How does a binder get a grip on a surface covered in charges? The site here, on an ester cyclase from Nitrolancea hollandica Lb, mixes arginines and aspartates with a few nonpolar side chains and stretches of exposed backbone. Polar groups give up water when they are buried, so a binder has to offer them something in return while also fitting the shape of the helices and loops.

The target sequence is: MSVEANMAIIQRRYQDLNRHDLDAAMTLLAPNFVFYAPGATEVTDASGWRRFFTMYYRAFPDLRFIEDQAFASGNNVALRWTAHGTQLNEFLSVPPTGKQITTLGIALFHIEGDKIAAEWLEFDQLGLVQQLGVILVRGRLASS

The starting binder, a nanobody, is: EVQLVESGGGLVQAGGSLRLSCVASGINVSSSQLAWYRQPPGNERDWVATIAGDLSAYADSVKGRFTVSRDNAKNTLYLQMNSLEPEDTATYYCWDYDNEIWGQGTLVTVSS

Predicted starting complex, target first:
Amino acid sequence: MSVEANMAIIQRRYQDLNRHDLDAAMTLLAPNFVFYAPGATEVTDASGWRRFFTMYYRAFPDLRFIEDQAFASGNNVALRWTAHGTQLNEFLSVPPTGKQITTLGIALFHIEGDKIAAEWLEFDQLGLVQQLGVILVRGRLASS
Amino acid sequence: EVQLVESGGGLVQAGGSLRLSCVASGINVSSSQLAWYRQPPGNERDWVATIAGDLSAYADSVKGRFTVSRDNAKNTLYLQMNSLEPEDTATYYCWDYDNEIWGQGTLVTVSS
Repeated sequence: MSVEANMAIIQRRYQDLNRHDLDAAMTLLAPNFVFYAPGATEVTDASGWRRFFTMYYRAFPDLRFIEDQAFASGNNVALRWTAHGTQLNEFLSVPPTGKQITTLGIALFHIEGDKIAAEWLEFDQLGLVQQLGVILVRGRLASS
Repeated sequence: EVQLVESGGGLVQAGGSLRLSCVASGINVSSSQLAWYRQPPGNERDWVATIAGDLSAYADSVKGRFTVSRDNAKNTLYLQMNSLEPEDTATYYCWDYDNEIWGQGTLVTVSS
């Protein structure tokens, strides 16, 4: 598709996410969709993508994305985004804090036809958890 | 079986108020994370408000006008809507995060 059409697909994606309508957002995913989630050692698919975002909306039910800057070349779109949310439920074993978070991230999208065929998503999950007033620690070293 | 049944929708003039109810069965409203969504005619579904424990959050478009609350004795979720605008016209749904269940919806029409 044209650069303009590919960017419109991504704009629609974030409109769906900001309505918290994952069913609508999933209609933009290609049948062969591949998701590279932050911190994952393996790729996943549309069902993994849904589980990932479901976890975030459950923890941050007011989650909202701002599309800061987009770049498109051929069938690839890169987006720098900011997300805001308030922790109302458990997140990564952190009990609900009621604290507001702001996190910055980048996503890269590959478009095939009018669908998103791949998404690489990255942001600082440790920094997000630190905003909740907690630092994840592996515990003491077994050998000293 | 988890069920959510919305009621209280109707026709109201701009500036008016309305309270929606969502009666739950198969879950305890007191211990559930629940939300209100709305779907304007011919448009996509929008998140409105969520309540979890003693905490609540609202979409920017409704902050200060809408209040989500619970009556644990009646196992019911409420949405108090004040200062209604024509843009609030929609079918309103309740949603249970844990079971991923929608109610059937109640229509609110706000006339100018």

Residues are numbered sequentially along each chain, with no antibody numbering scheme. Every structure and outcome here is a prediction, and none comes from a binding measurement.

In the starting model, the nanobody's framework lies against the target from Arg19 to Asp23. Its CDR2 loop meets target Pro61, Asp62 and Leu88, while CDR1 and CDR3 converge on target Arg58. Each candidate is made from the best design so far and compared with it.

What happens when binder Leu55 goes to Arg and Tyr97 to Phe? Leu55, in CDR2, rests on target Leu88, and Tyr97, in CDR3, lies against target Arg58.

Prediction: The candidate is predicted to bind far better, and both mutations are carried forward. Arg55 keeps Leu88 and reaches target Gly98, while Phe97 covers target Thr54, Tyr57 and Arg58. Binder Gln33 stops packing against target Asn89. Longer reach at 55 and a less polar ring at 97 could each help, but the credit cannot be divided.

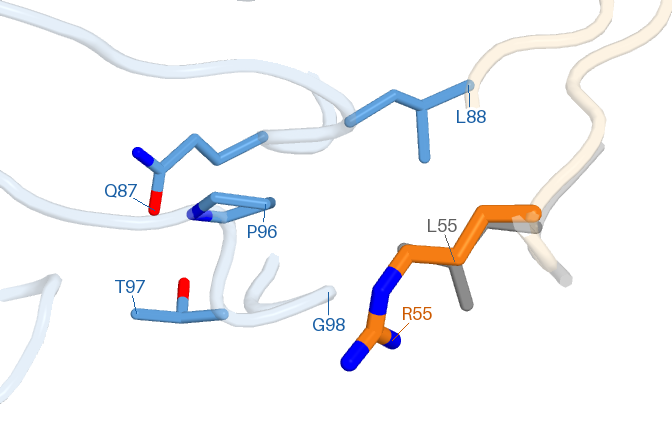
Leu55 to Arg near target Leu88, Thr97 and Gly98, with the old side chain gray, the new one orange and target residues blue. Dashes in these pictures mark polar contacts in a single prediction; the text goes by what most predictions agree on, which may be fewer bonds.

Next, what does Ser31 to Thr do? This CDR1 serine makes no lasting contact with the target.

Prediction: The mutation is predicted to be harmless but brings no gain, so Ser31 stays. Threonine finds no steady partner either, and its extra methyl group probably has nothing to act on.

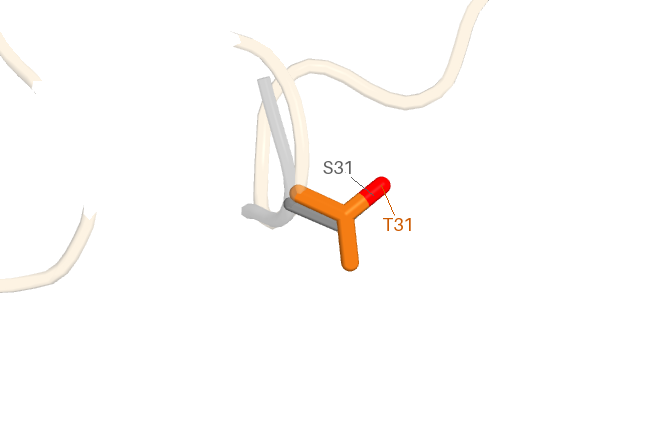
Ser31 to Thr, with no target residue close enough to be drawn.

How does Thr50 to Trp fare? The binder's threonine, in CDR2, sits against target Pro61.

Prediction: The modelled interface deteriorates sharply. Trp50 contacts target Leu88 instead, and the nanobody shifts. Binder Gln33 loses its hydrogen bonds to the Arg58 backbone and Asn89, and binder Arg45 loses its salt bridge to target Asp21. The indole appears too large for the space beside Pro61.

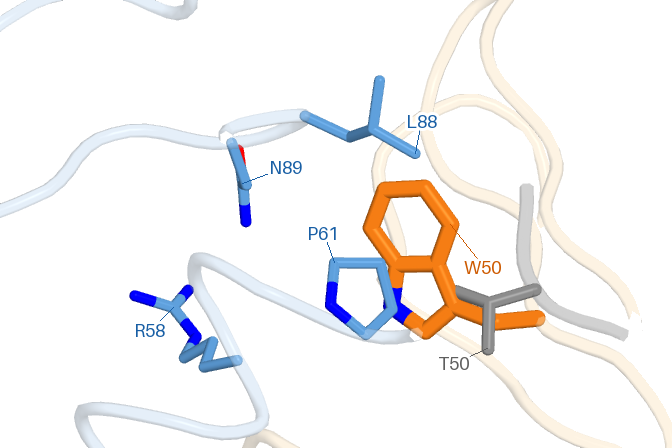
Thr50 to Trp, with target Arg58, Pro61, Leu88 and Asn89.

What about Gln33 to Tyr, in CDR1? The glutamine lies against target Arg58 and hydrogen-bonds to both its backbone and target Asn89.

Prediction: Predicted affinity decreases steeply. Tyr33 keeps the backbone bond and touches both residues, but the hydrogen bond to Asn89 is gone. In the framework, binder Arg45 loses its links to target Arg19, Asp21 and Asp23. Fitting in a rigid ring may strain contacts well beyond the mutation.

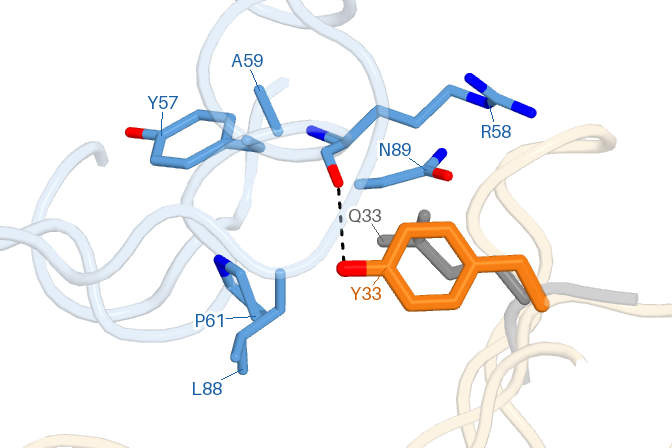
Gln33 to Tyr, with target Tyr57, Arg58, Pro61 and Asn89.

What follows from Phe97 to Asp? The binder's ring covers Thr54, Tyr57 and Arg58 on a target helix.

Prediction: This candidate is inferior by the score. Asp97 forms a salt bridge with Arg58 but gives up the ring's packing. Also lost are binder Tyr37's hydrogen bond to the target His20 backbone and binder Glu100's salt bridge to target Arg50. An exposed charge pair seems a poor trade for nonpolar coverage here.

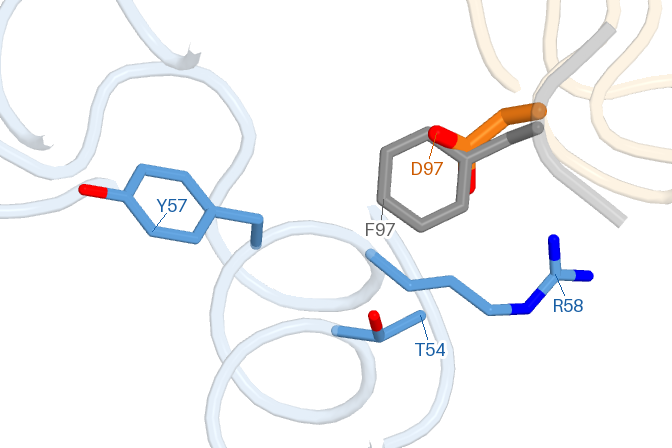
Phe97 to Asp, with target Thr54, Tyr57 and Arg58.

How does the design respond to Arg55 to Val? The binder's arginine stretches along target Leu88 and Gly98.

Prediction: It is predicted to bind far worse. The model cannot place the nanobody reliably, so there are no contacts to explain the result. Valine branches right next to the backbone, unlike leucine or arginine, and that might disturb the shape of CDR2.

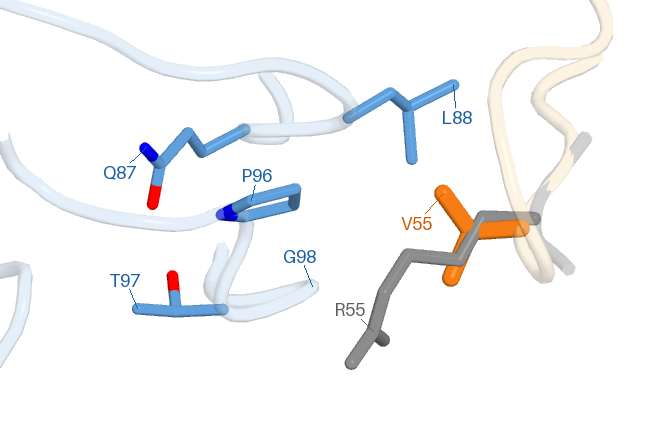
Arg55 to Val, with target Leu88, Pro96, Thr97 and Gly98.

What is the effect of Glu100 to Gln? This CDR3 glutamate forms a salt bridge with target Arg50.

Prediction: Predicted affinity is essentially unchanged, and Glu100 is kept. Gln100 hydrogen-bonds to the same arginine. A neutral polar partner apparently serves about as well as a charged one.

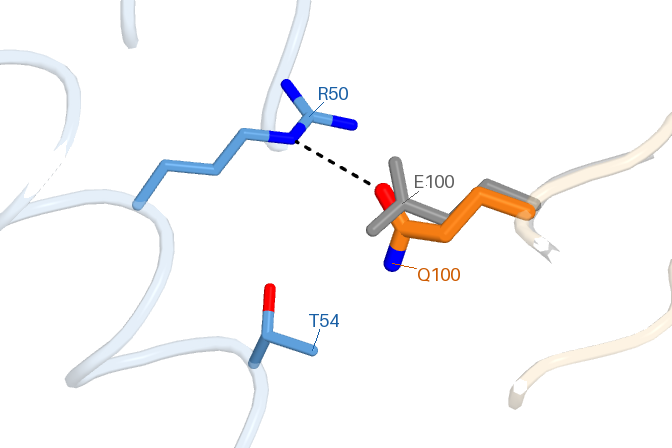
Glu100 to Gln, with target Arg50 and Thr54.

Back in CDR2, what does Thr50 to Leu bring? The threonine's partner is still target Pro61.

Prediction: The mutation is predicted to be harmful. The nanobody adopts a different pose, in which Leu50 only grazes target Leu88. Both larger replacements move the binder and give up Pro61, which suggests that this spot has room only for a compact residue.

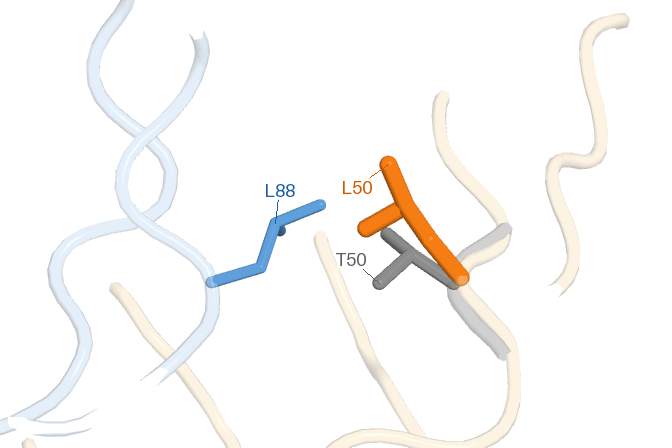
Thr50 to Leu near target Leu88, with the earlier binder superimposed on the candidate.

What happens with Gln33 to Asp? The binder's amide links the target Arg58 backbone to Asn89 while lying against the arginine.

Prediction: The candidate is far inferior by the score. Asp33 makes a salt bridge with Arg58 and keeps a hydrogen bond to Asn89, and binder Ala52 and Ala57 gain contacts with target Asn89 and Pro61, respectively. The bond to the Arg58 backbone, however, disappears. Aspartate is shorter and cannot donate a hydrogen bond, and partly burying its charge may cost more than the new contacts return.

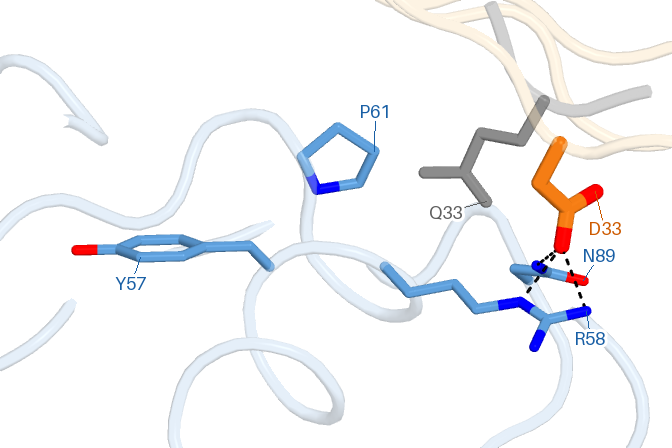
Gln33 to Asp, with target Tyr57, Arg58, Pro61 and Asn89.

How does Ala52 to Pro play out? This CDR2 alanine touches target Leu88.

Prediction: The modelled interface deteriorates greatly. Pro52 still meets Leu88, and the only contact lost is between binder Ala57 and target Asp62, which hardly accounts for so large a drop. Proline restricts the backbone and removes its amide hydrogen, so the loop itself may suffer.

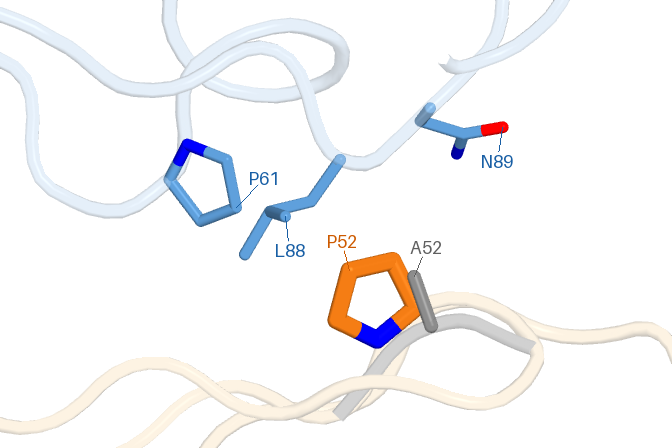
Ala52 to Pro, with target Pro61, Leu88 and Asn89.

And Phe97 to Ile? The binder's phenylalanine spans target Thr54, Tyr57 and Arg58.

Prediction: Predicted affinity increases, and this becomes the best design so far. Ile97 touches the same residues, and neighboring binder Asp98 now packs against Arg58 as well as pairing with its charge. The patch does not seem to need an aromatic ring, and the smaller side chain may let CDR3 settle closer.

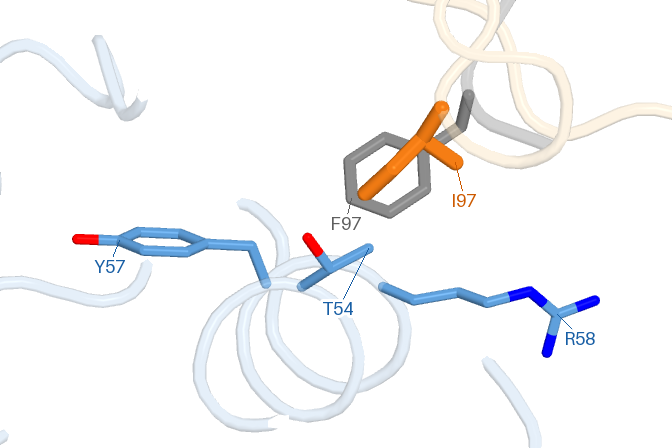
Phe97 to Ile, with target Thr54, Tyr57 and Arg58.

What does Ala57 to Val do? In CDR2, the alanine's sole contact is target Asp62.

Prediction: The mutation is predicted to be helpful and joins Arg55 and Ile97 in the best design so far. Val57 reaches target Pro61, Thr86 and Leu88 while keeping Asp62, and binder Arg55 gains a hydrogen bond to the backbone of target Thr97. The added methyl groups probably fill space that alanine leaves empty.

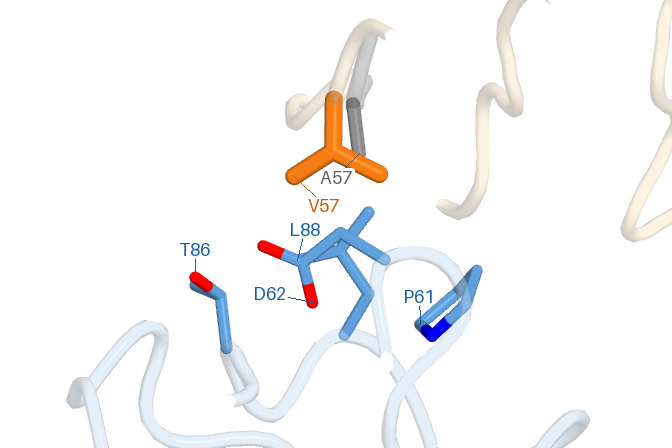
Ala57 to Val, with target Pro61, Asp62, Thr86 and Leu88.

What comes of pairing Ser56 to Asp with Ile97 to Leu? Binder Ser56, in CDR2, just brushes target Leu88, while Ile97 covers target Thr54, Tyr57 and Arg58.

Prediction: Together they are predicted to bind much worse. Asp56 remains at the margin of Leu88. Leu97 holds only Arg58, and binder Asp98 no longer packs against that arginine. Leucine's different branching may fit the helix poorly, but the new charge at 56 could also be responsible.

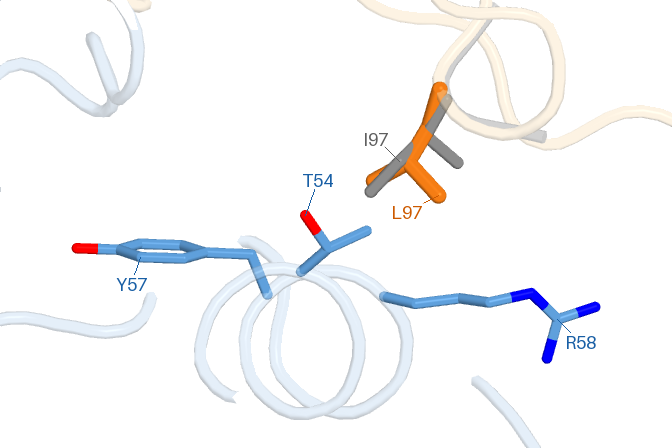
Ile97 to Leu, with target Thr54, Tyr57 and Arg58.

Where does Arg55 to Ala lead? The binder's arginine now contacts target Leu88 and Gly98 and hydrogen-bonds to the Thr97 backbone.

Prediction: The candidate is about level by the score, so Arg55 is retained. Ala55 touches only Leu88, and binder Val57 loses target Thr86. The arginine's extra contacts therefore seem to add little in this design. Valine's earlier result more likely reflects its shape than the absence of a long, charged side chain.

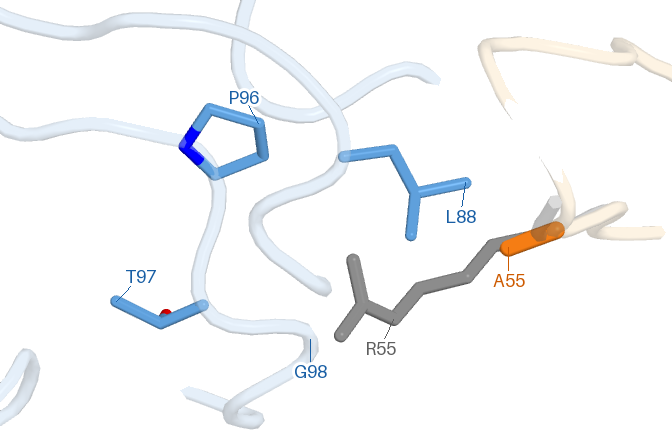
Arg55 to Ala, with target Leu88, Pro96, Thr97 and Gly98.

How does Gln33 to Met turn out? The binder's glutamine still rests on target Arg58, with hydrogen bonds to its backbone and to Asn89.

Prediction: The modelled interface deteriorates. Met33 lies against target Arg58, Pro61 and Asn89 but makes neither hydrogen bond. Binder Ile97 loses target Thr54 and Tyr57, and binder Asp98 loses its packing on Arg58. Methionine is close to glutamine in size, so the amide is probably what is missed.

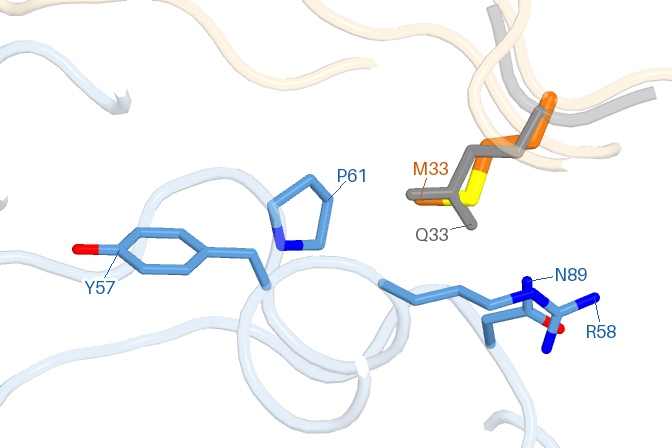
Gln33 to Met, with target Tyr57, Arg58, Pro61 and Asn89.

What happens when Gln33 goes to Pro and Val57 to Trp? Binder Gln33 bridges target Arg58 and Asn89, and Val57 sits among target Pro61, Asp62, Thr86 and Leu88.

Prediction: Predicted affinity decreases drastically, and no dependable pose emerges. Proline cannot make glutamine's side-chain hydrogen bonds, and tryptophan may overfill the space that valine occupies. Either mutation, or both, could be the cause.

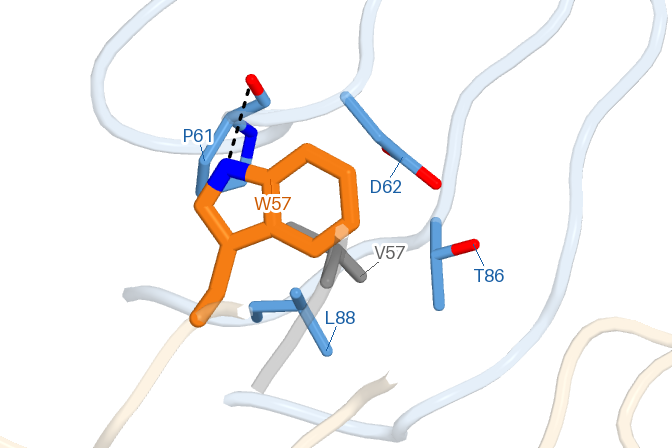
Val57 to Trp, with target Pro61, Asp62, Thr86 and Leu88.

The best design overall carries Leu55 to Arg, Ala57 to Val and Tyr97 to Ile. It is predicted to bind far better than the starting nanobody, and its interface is modelled with confidence.

Its sequence is: EVQLVESGGGLVQAGGSLRLSCVASGINVSSSQLAWYRQPPGNERDWVATIAGDRSVYADSVKGRFTVSRDNAKNTLYLQMNSLEPEDTATYYCWDIDNEIWGQGTLVTVSS

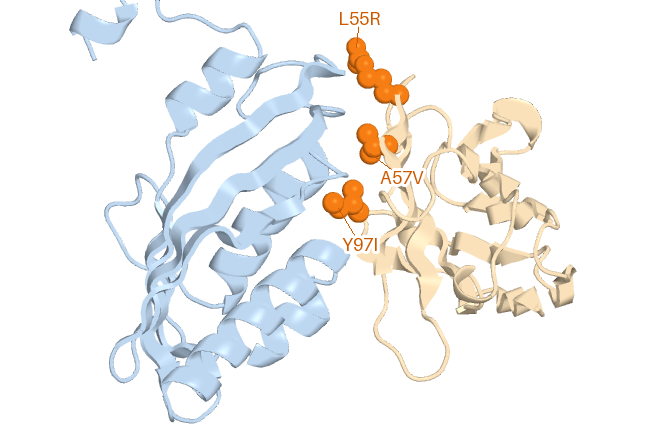
The whole final complex, with the target pale blue, the binder pale orange and the side chains that differ from the start as orange spheres.

So what does this target want from a binder? The predictions favor modest nonpolar side chains in two places: isoleucine at 97, against target Thr54, Tyr57 and Arg58, and valine at 57, among target Pro61, Asp62, Thr86 and Leu88. They favor glutamine at 33, whose neutral amide bonds to both the Arg58 backbone and Asn89, and a compact threonine at 50 against Pro61. Position 55 accepts arginine or alanine, and the conservative changes at 31 and 100 make little difference.

The final model also keeps binder Asp98 paired with target Arg58, and framework Tyr37, Arg45 and Trp47 hydrogen-bonded to the backbone of target Arg19 and His20, with Arg45 bridging to Asp21 and Asp23. None of these binder residues is mutated here, so their individual worth is untested.

The predictions argue against bulk at 50, proline at 52, valine at 55 and each replacement tried at 33. They also discourage placing aspartate at 33 or 97 to pair with Arg58: the salt bridge forms in both models, yet predicted binding weakens. On this charged surface, they favor close packing and keeping the hydrogen bonds already in place.